The target is the large ribosomal subunit protein uL10 of Idiomarina loihiensis, a component of the ribosomal stalk. Its site is a largely hydrophobic surface of helices and adjoining loops, interspersed with basic side chains. All structures and binding effects described here are computed, and none has been measured.

The target sequence is: MAIGLAGKKAIVKEVNDVASNALAVTVAEYRGIEVADMTALRKKAREQGIFVKVVRNTLAKRAFEGTQFDDMGDALKGPLVYGFSMDAPGASARLFKDFSKENKNLQVTALSIGNGIMGPEKLDAVASLPTRDEALAKLLATFKEPVSKFVKTVNEVPSKFVRTLAAIKDAK

The starting design is a minibinder of 70 residues: SEGRQIFRMYLKVATRGLRDYIRELDISERDRRRLLRRVDEAEQMIKNGDSNEDVLEHLQSIVKRIYELQ

Predicted structure:
């Protein structure tokens, strides 16, 4: 049965709530992906705190209004699947990156961490972001460090930043 | 730039972590509300496009206050 107005409103509400609380979103084309592969993707997503949903672009655009992702709406084209990172900011990027290696029909087209849309060339960098606990630990451990030094470290090599945070955490 | 965006994401993640940390601290409710209001300010600074340096300094001031209350 076709989804009526009430069903469309429910989808928009659900996705808006998820987007409002998400740390990041990864967007991919999924044309030609088999149902079994999509089911496997959804299962891995549930295991990693990632909300995965296929959403019509017009509903997704509406759902992003008023959220940190509201600048994405006009870039959404073609048949898209959305992965929202709810717990670890790089989780959806890692999931989609790894899945796309095994299934060429999944192709990441855009990402956002809430400061504007990013192209797929940023996939590796976003996949390497620190966890919430790692980010907090760094802030607590280094609150007296000069701001410019701390910012410079992150700007130079994101993966080095992640390793540095892990080393500090272990030293406690 | 990539580094600036990554650092912006770090700030968003750290701010959310700091909020959760403050919620569980063993401090007075008055001090908790004051700290959480300052976290709200950090979130607003991020939304407003304030510099990464200004946001980090604000967050560091919150952490300093937490250590003073301990």
């Amino acid at each position: 049965m076709a989804i009526g107005l009430a069903g469309k409103k429910a989808i928009v509400k659900e996705v808006n709530d998820v987007a409002s609380n998400a740390l990041a979103v990864t967007v991919a084309e999924y044309r030609g992906i088999e149902v079994a592969d999509m089911t496997a993707l959804r299962k891995k997503a549930r295991e990693q705190g990632i909300f995965v949903k296929v959403v019509r672009n017009t509903l997704a655009k509406r759902a992003f209004e008023g959220t940190q992702f509201d600048d994405m709406g006009d870039a959404l084209k073609g048949p898209l699947v959305y992965g929202f990172s709810m717990d670890a900011p790089g989780a959806s990027a890692r999931l989609f990156k790894d899945f796309s290696k095994e299934n060429k029909n999944l192709q990441v087209t855009a990402l956002s961490i809430g400061n504007g849309i990013m192209g797929p060339e940023k996939l590796d960098a976003v996949a390497s972001l620190p966890t919430r606990d790692e980010a907090l630990a760094k802030l607590l451990a280094t609150f007296k460090e000069p701001v410019s030094k701390f910012v410079k470290t992150v700007n130079e090599v994101p993966s080095k930043f992640v390793r540095t945070l892990a080393a500090i955490k272990d030293a406690k | 730039s990539e580094g600036r965006q990554i650092f912006r994401m770090y700030l968003k993640v750290a701010t959310r972590g700091l909020r959760d940390y403050i919620r569980e601290l063993d401090i007075s409710e008055r001090d908790r509300r004051r700290l959480l209001r300052r976290v709200d300010e950090a979130e607003q600074m991020i939304k407003n496009g304030d510099s990464n340096e200004d946001v980090l300094e604000h967050l560091q001031s919150i952490v300093k206050r937490i250590y003073e209350l301990q």

At the outset, the binder's first helix runs past target Pro89, Arg132 and Ala135, while its third helix covers target Leu139, Leu140 and Phe143. Each step makes one mutation in the parent sequence, the best design up to that point, and is judged against it.

With p.Val13Ala installed, the design is predicted to be an inferior binder. Val13, in the binder's first helix, rests against target Pro89, Arg132 and Ala135, whereas the alanine variant cannot be placed reliably on the target. Removing two methyl groups probably leaves this hollow underfilled, and valine is retained.

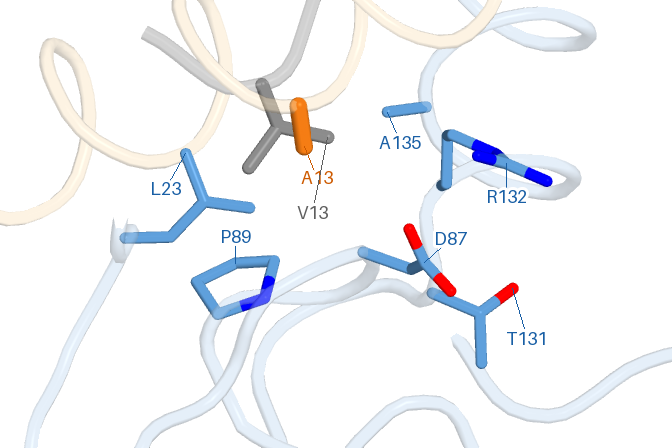
The p.Val13Ala mutation, with the old side chain in gray, the new one in orange, and target residues including Pro89, Arg132 and Ala135 in blue. These views use one predicted model apiece and draw its polar contacts as dashes; the discussion ignores those that don't recur across predictions.

Predicted binding with p.Gly3Glu improves greatly. Neither residue makes a lasting contact with the target from this position in the first helix, although binder Tyr10 gains packing against target Lys138. The contacts alone do not account for so large an effect. Glutamate may steady the helix, since it is less flexible than glycine and its negative charge suits a helix's amino-terminal end. This variant becomes the parent sequence.

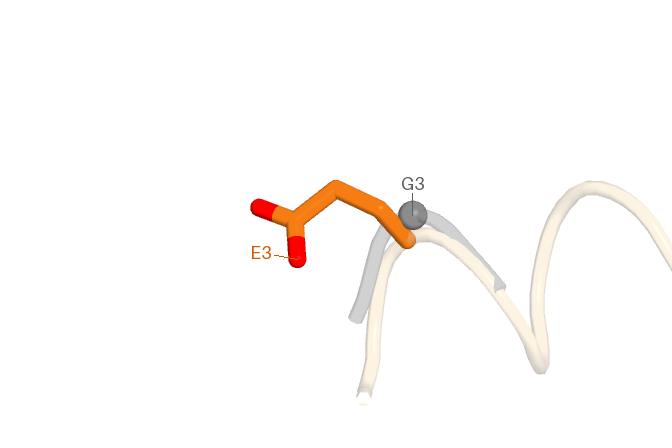
The p.Gly3Glu mutation, with the old binder superposed on the new pose and no target residue near enough to be drawn.

The p.Ala14Val mutation seems, in the model, to hurt binding severely. Ala14 of the first helix lies against target Ala135, and with valine in its place no dependable bound arrangement emerges. The two chains probably approach too closely here to admit a branched side chain, so alanine stays.

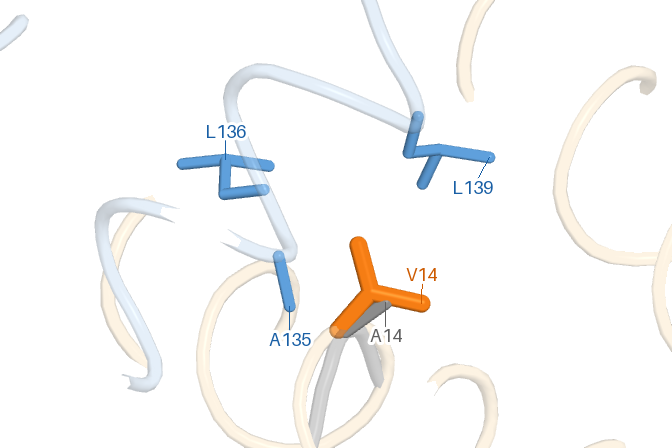
The p.Ala14Val variant superposed on the parent's pose, beside target Ala135, Leu136 and Leu139.

Carrying p.Gln60Ile, the binder is expected to prove far inferior. In the third helix, Gln60 lies against target Phe143, while isoleucine instead meets target Ile168 as the binder shifts. A side chain branched close to the backbone may be unable to reproduce the fit of the more flexible glutamine, and the mutation is discarded.

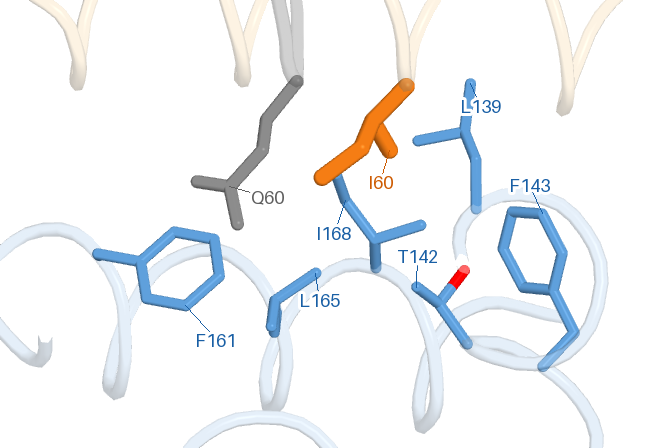
The p.Gln60Ile mutation among target residues including Leu139, Phe143 and Ile168.

Computed binding with p.Gln60Leu also worsens sharply. The binder again moves, and the contact with target Phe143 gives way to contacts with Leu139 and Thr142. Because leucine suits helices and branches farther from the backbone, isoleucine's shape cannot explain both results. More plausibly, an aliphatic residue here draws the binder into a less favorable placement. Gln60 is kept.

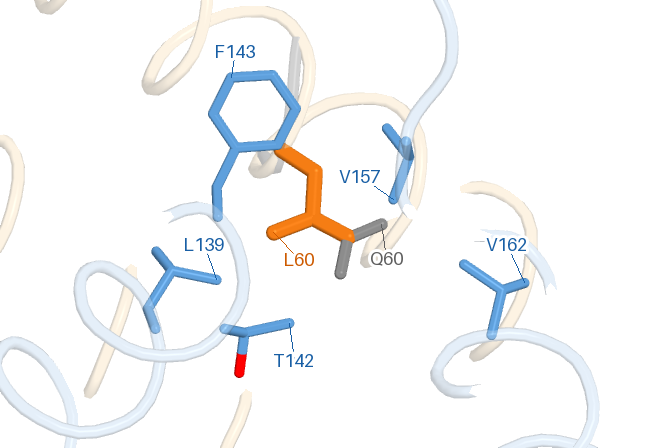
The p.Gln60Leu mutation near target Leu139, Thr142 and Phe143, with the old binder superposed on the new pose.

In the next step, p.Tyr67Ile appears very damaging to predicted binding. Tyr67 of the third helix touches target Phe143 and hydrogen-bonds to the backbone of target Leu140 in the starting design, but has no persistent partner in the current parent. The isoleucine variant yields no trustworthy complex, a loss that the parent's contacts do not explain. Tyrosine remains.

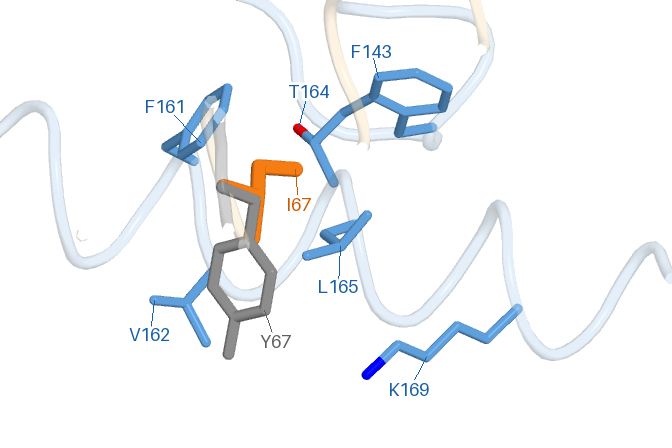
The p.Tyr67Ile variant superposed on the parent's pose, with target residues including Phe143, Phe161 and Leu165.

With p.Tyr10Phe in place, the design is predicted to be a superior binder. Tyr10, in the first helix, packs against target Ala135 and Lys138 and forms a hydrogen bond to the backbone of target Leu139. Phenylalanine gives up that bond but preserves the packing in a shifted pose. The ring therefore seems to be the useful part, and burying the hydroxyl may cost more than its bond repays. The parent sequence now carries p.Gly3Glu + p.Tyr10Phe.

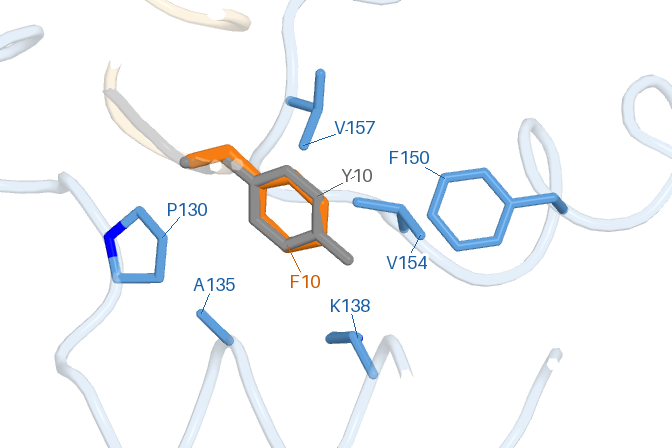
The p.Tyr10Phe mutation near target Ala135, Lys138 and Phe150, with the old binder superposed on the new pose.

Modelled binding with p.Asp20Lys worsens. Asp20 of the first helix forms a salt bridge with target Arg132, whereas lysine touches the same arginine but brings a like charge to it. The pose shifts, binder Gln60 gains a hydrogen bond to the backbone of target Thr142, and binder Arg16 no longer holds its own charge near Arg132. These changes apparently fail to offset the lost attraction, and aspartate is retained.

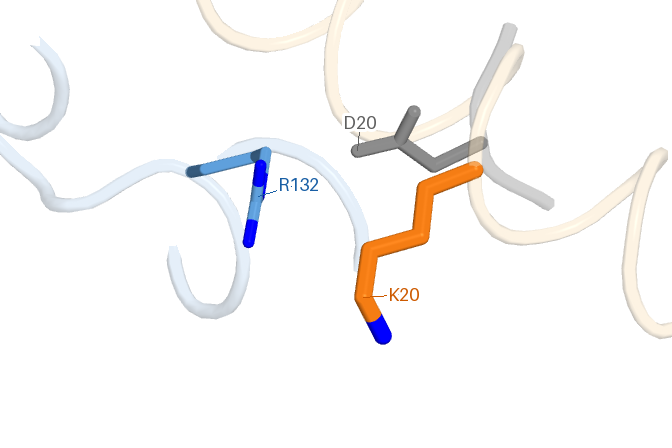
The p.Asp20Lys mutation opposite target Arg132.

The p.Val63Ile mutation seems not to matter for predicted binding. From the third helix, both residues contact target Leu139, Leu140 and Phe143. Elsewhere, binder Phe10 gains a contact with target Leu139 while binder Tyr21 loses its contact with Leu140. The patch appears to accept an extra carbon without rewarding it, and the parent sequence is unchanged.

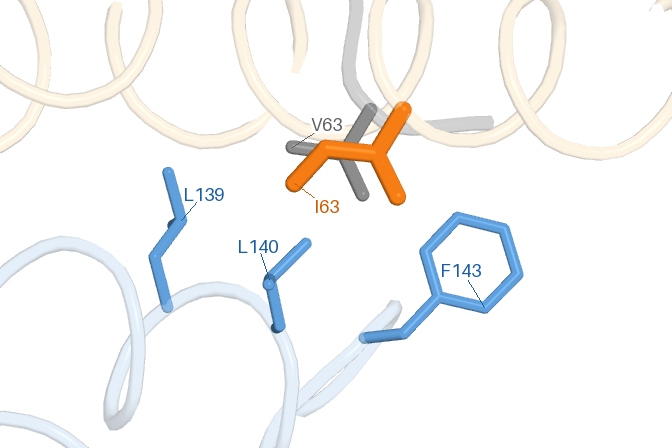
The p.Val63Ile mutation against target Leu139, Leu140 and Phe143.

Once p.Ile6Phe is introduced, the binder is expected to prove superior. In the parent, Ile6 of the first helix reaches only target Leu129. Phenylalanine keeps that contact and extends to Ile113, Met118, Ala125 and Val126, which suggests that its ring fills a hydrophobic pocket that isoleucine only partly occupies. The mutation is carried forward into the parent sequence.

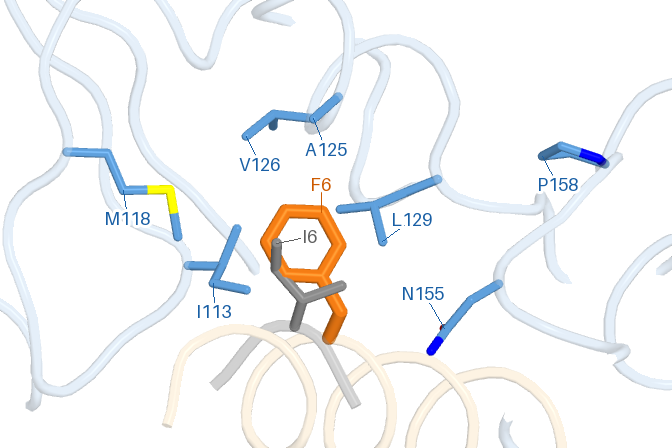
The p.Ile6Phe mutation among target Ile113, Met118, Ala125, Val126 and Leu129.

According to the prediction, p.Phe10Gln hurts binding. The binder's Phe10 now lies against target Ala135, Lys138 and Phe150, whereas glutamine touches Pro130 and hydrogen-bonds to Lys138. The binder moves, and its Tyr21 loses contact with target Leu140. As with tyrosine earlier, a hydrogen-bonding residue ranks below phenylalanine, implying that nonpolar packing matters more here. Phe10 stays.

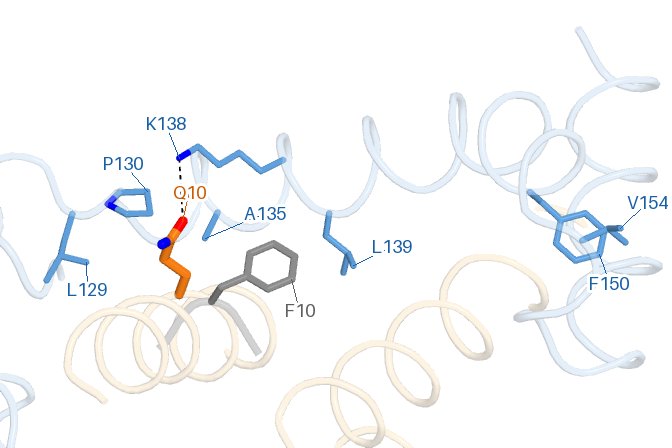
The p.Phe10Gln mutation beside target Pro130, Ala135, Lys138 and Phe150.

With p.Leu25Thr installed, the design is predicted to be an equivalent binder. The position lies in a binder loop, where neither residue engages the target consistently, which probably explains why a smaller, more polar side chain is tolerated. The mutation is not adopted.

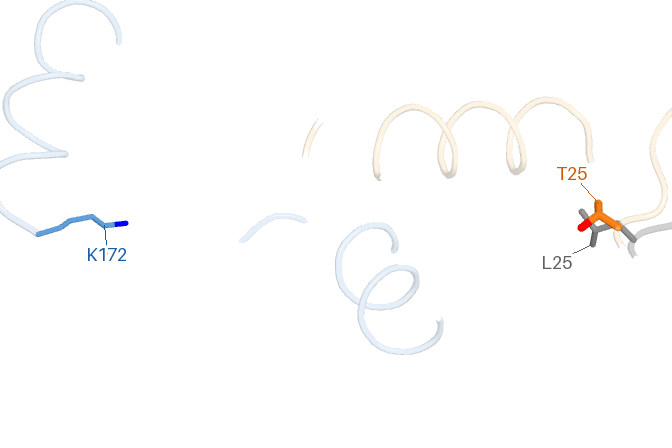
The p.Leu25Thr mutation, shown with target Lys172.

Expected binding with p.Phe6Trp declines. Tryptophan meets the same target residues as phenylalanine, namely Ile113, Met118, Ala125, Val126 and Leu129. Binder Arg16 gains a hydrogen bond to the backbone of target Met86, but binder Glu2 no longer packs against target Lys122. The pocket contacts do not distinguish the two rings, although the bulkier indole may fit less comfortably and disturb the start of the helix. Phe6 is retained.

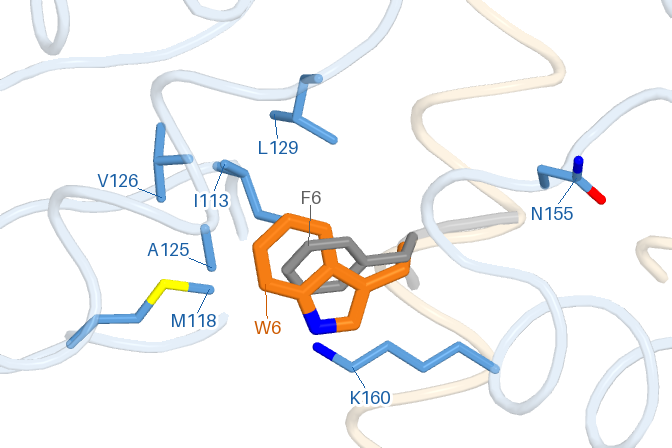
The p.Phe6Trp mutation among target Ile113, Met118, Ala125, Val126 and Leu129.

The p.Glu24Pro mutation appears neutral for computed binding. Neither residue has a regular partner on the target. Proline usually disrupts a helix, but this position ends the binder's first helix, where the disturbance may cost little. The parent sequence keeps glutamate.

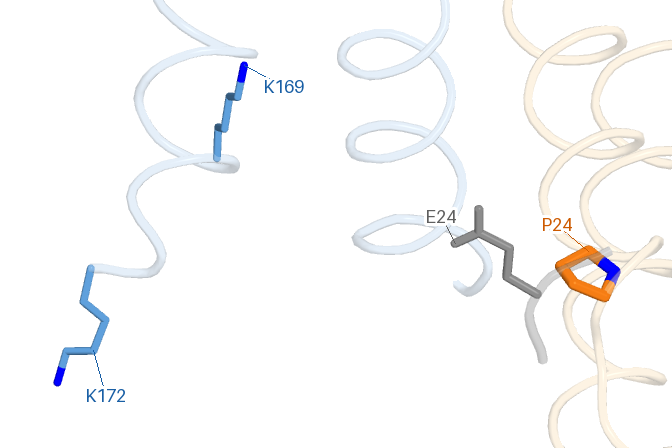
The p.Glu24Pro mutation, shown with target Lys169 and Lys172.

Predicted binding with p.Val63Leu holds. Leucine preserves valine's contacts with target Leu139, Leu140 and Phe143 and adds Phe150 as the pose shifts. Binder Ile66 also reaches target Phe150, and binder Tyr67 meets target Glu145 and Lys149, while binder Tyr21 parts from target Leu140. The rearranged interface brings no net advantage, so valine stays.

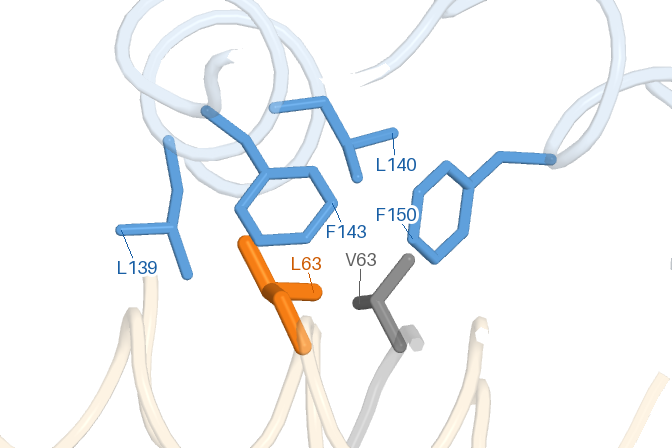
The p.Val63Leu mutation against target Leu139, Leu140, Phe143 and Phe150.

The best design overall carries p.Gly3Glu + p.Ile6Phe + p.Tyr10Phe. It is predicted to bind far better than the starting design, and its interface is modelled with confidence.

Its sequence is: SEERQFFRMFLKVATRGLRDYIRELDISERDRRRLLRRVDEAEQMIKNGDSNEDVLEHLQSIVKRIYELQ

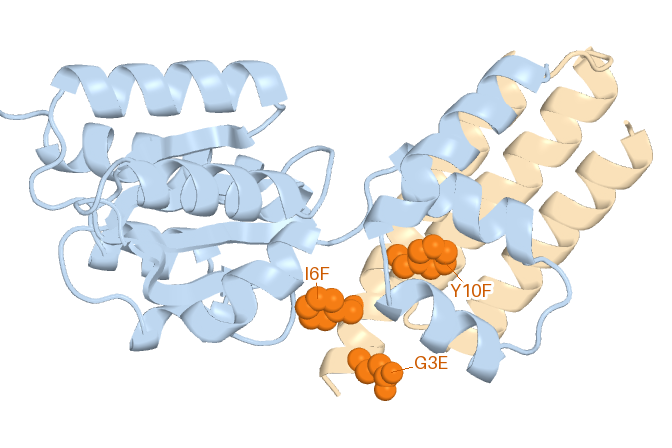
The whole final complex, with the target in pale blue, the binder in pale orange, and the side chains that differ from the start as orange spheres.

Taken together, the predictions favor a binder that lays two helices on this target with closely sized hydrophobic side chains. In the first helix, they favor phenylalanine over isoleucine or tryptophan at position 6, in the pocket around target Ile113 and Leu129, and over tyrosine or glutamine at position 10, against target Ala135, Lys138 and Phe150. Position 13 is better served by valine than by alanine, while the reverse holds at position 14. Binder Met9, Leu18 and Tyr21 extend this face, although their preferences are untested. Aspartate at position 20 complements target Arg132, and glutamate is much preferred to glycine at position 3, possibly for the sake of the helix.

In the third helix, the predictions accept valine, isoleucine or leucine at position 63, over target Leu139, Leu140 and Phe143, and favor keeping Gln60 and Tyr67. They argue against isoleucine or leucine at position 60, isoleucine at position 67, a positive charge at position 20, and trading the nonpolar ring at position 10 for a hydrogen bond.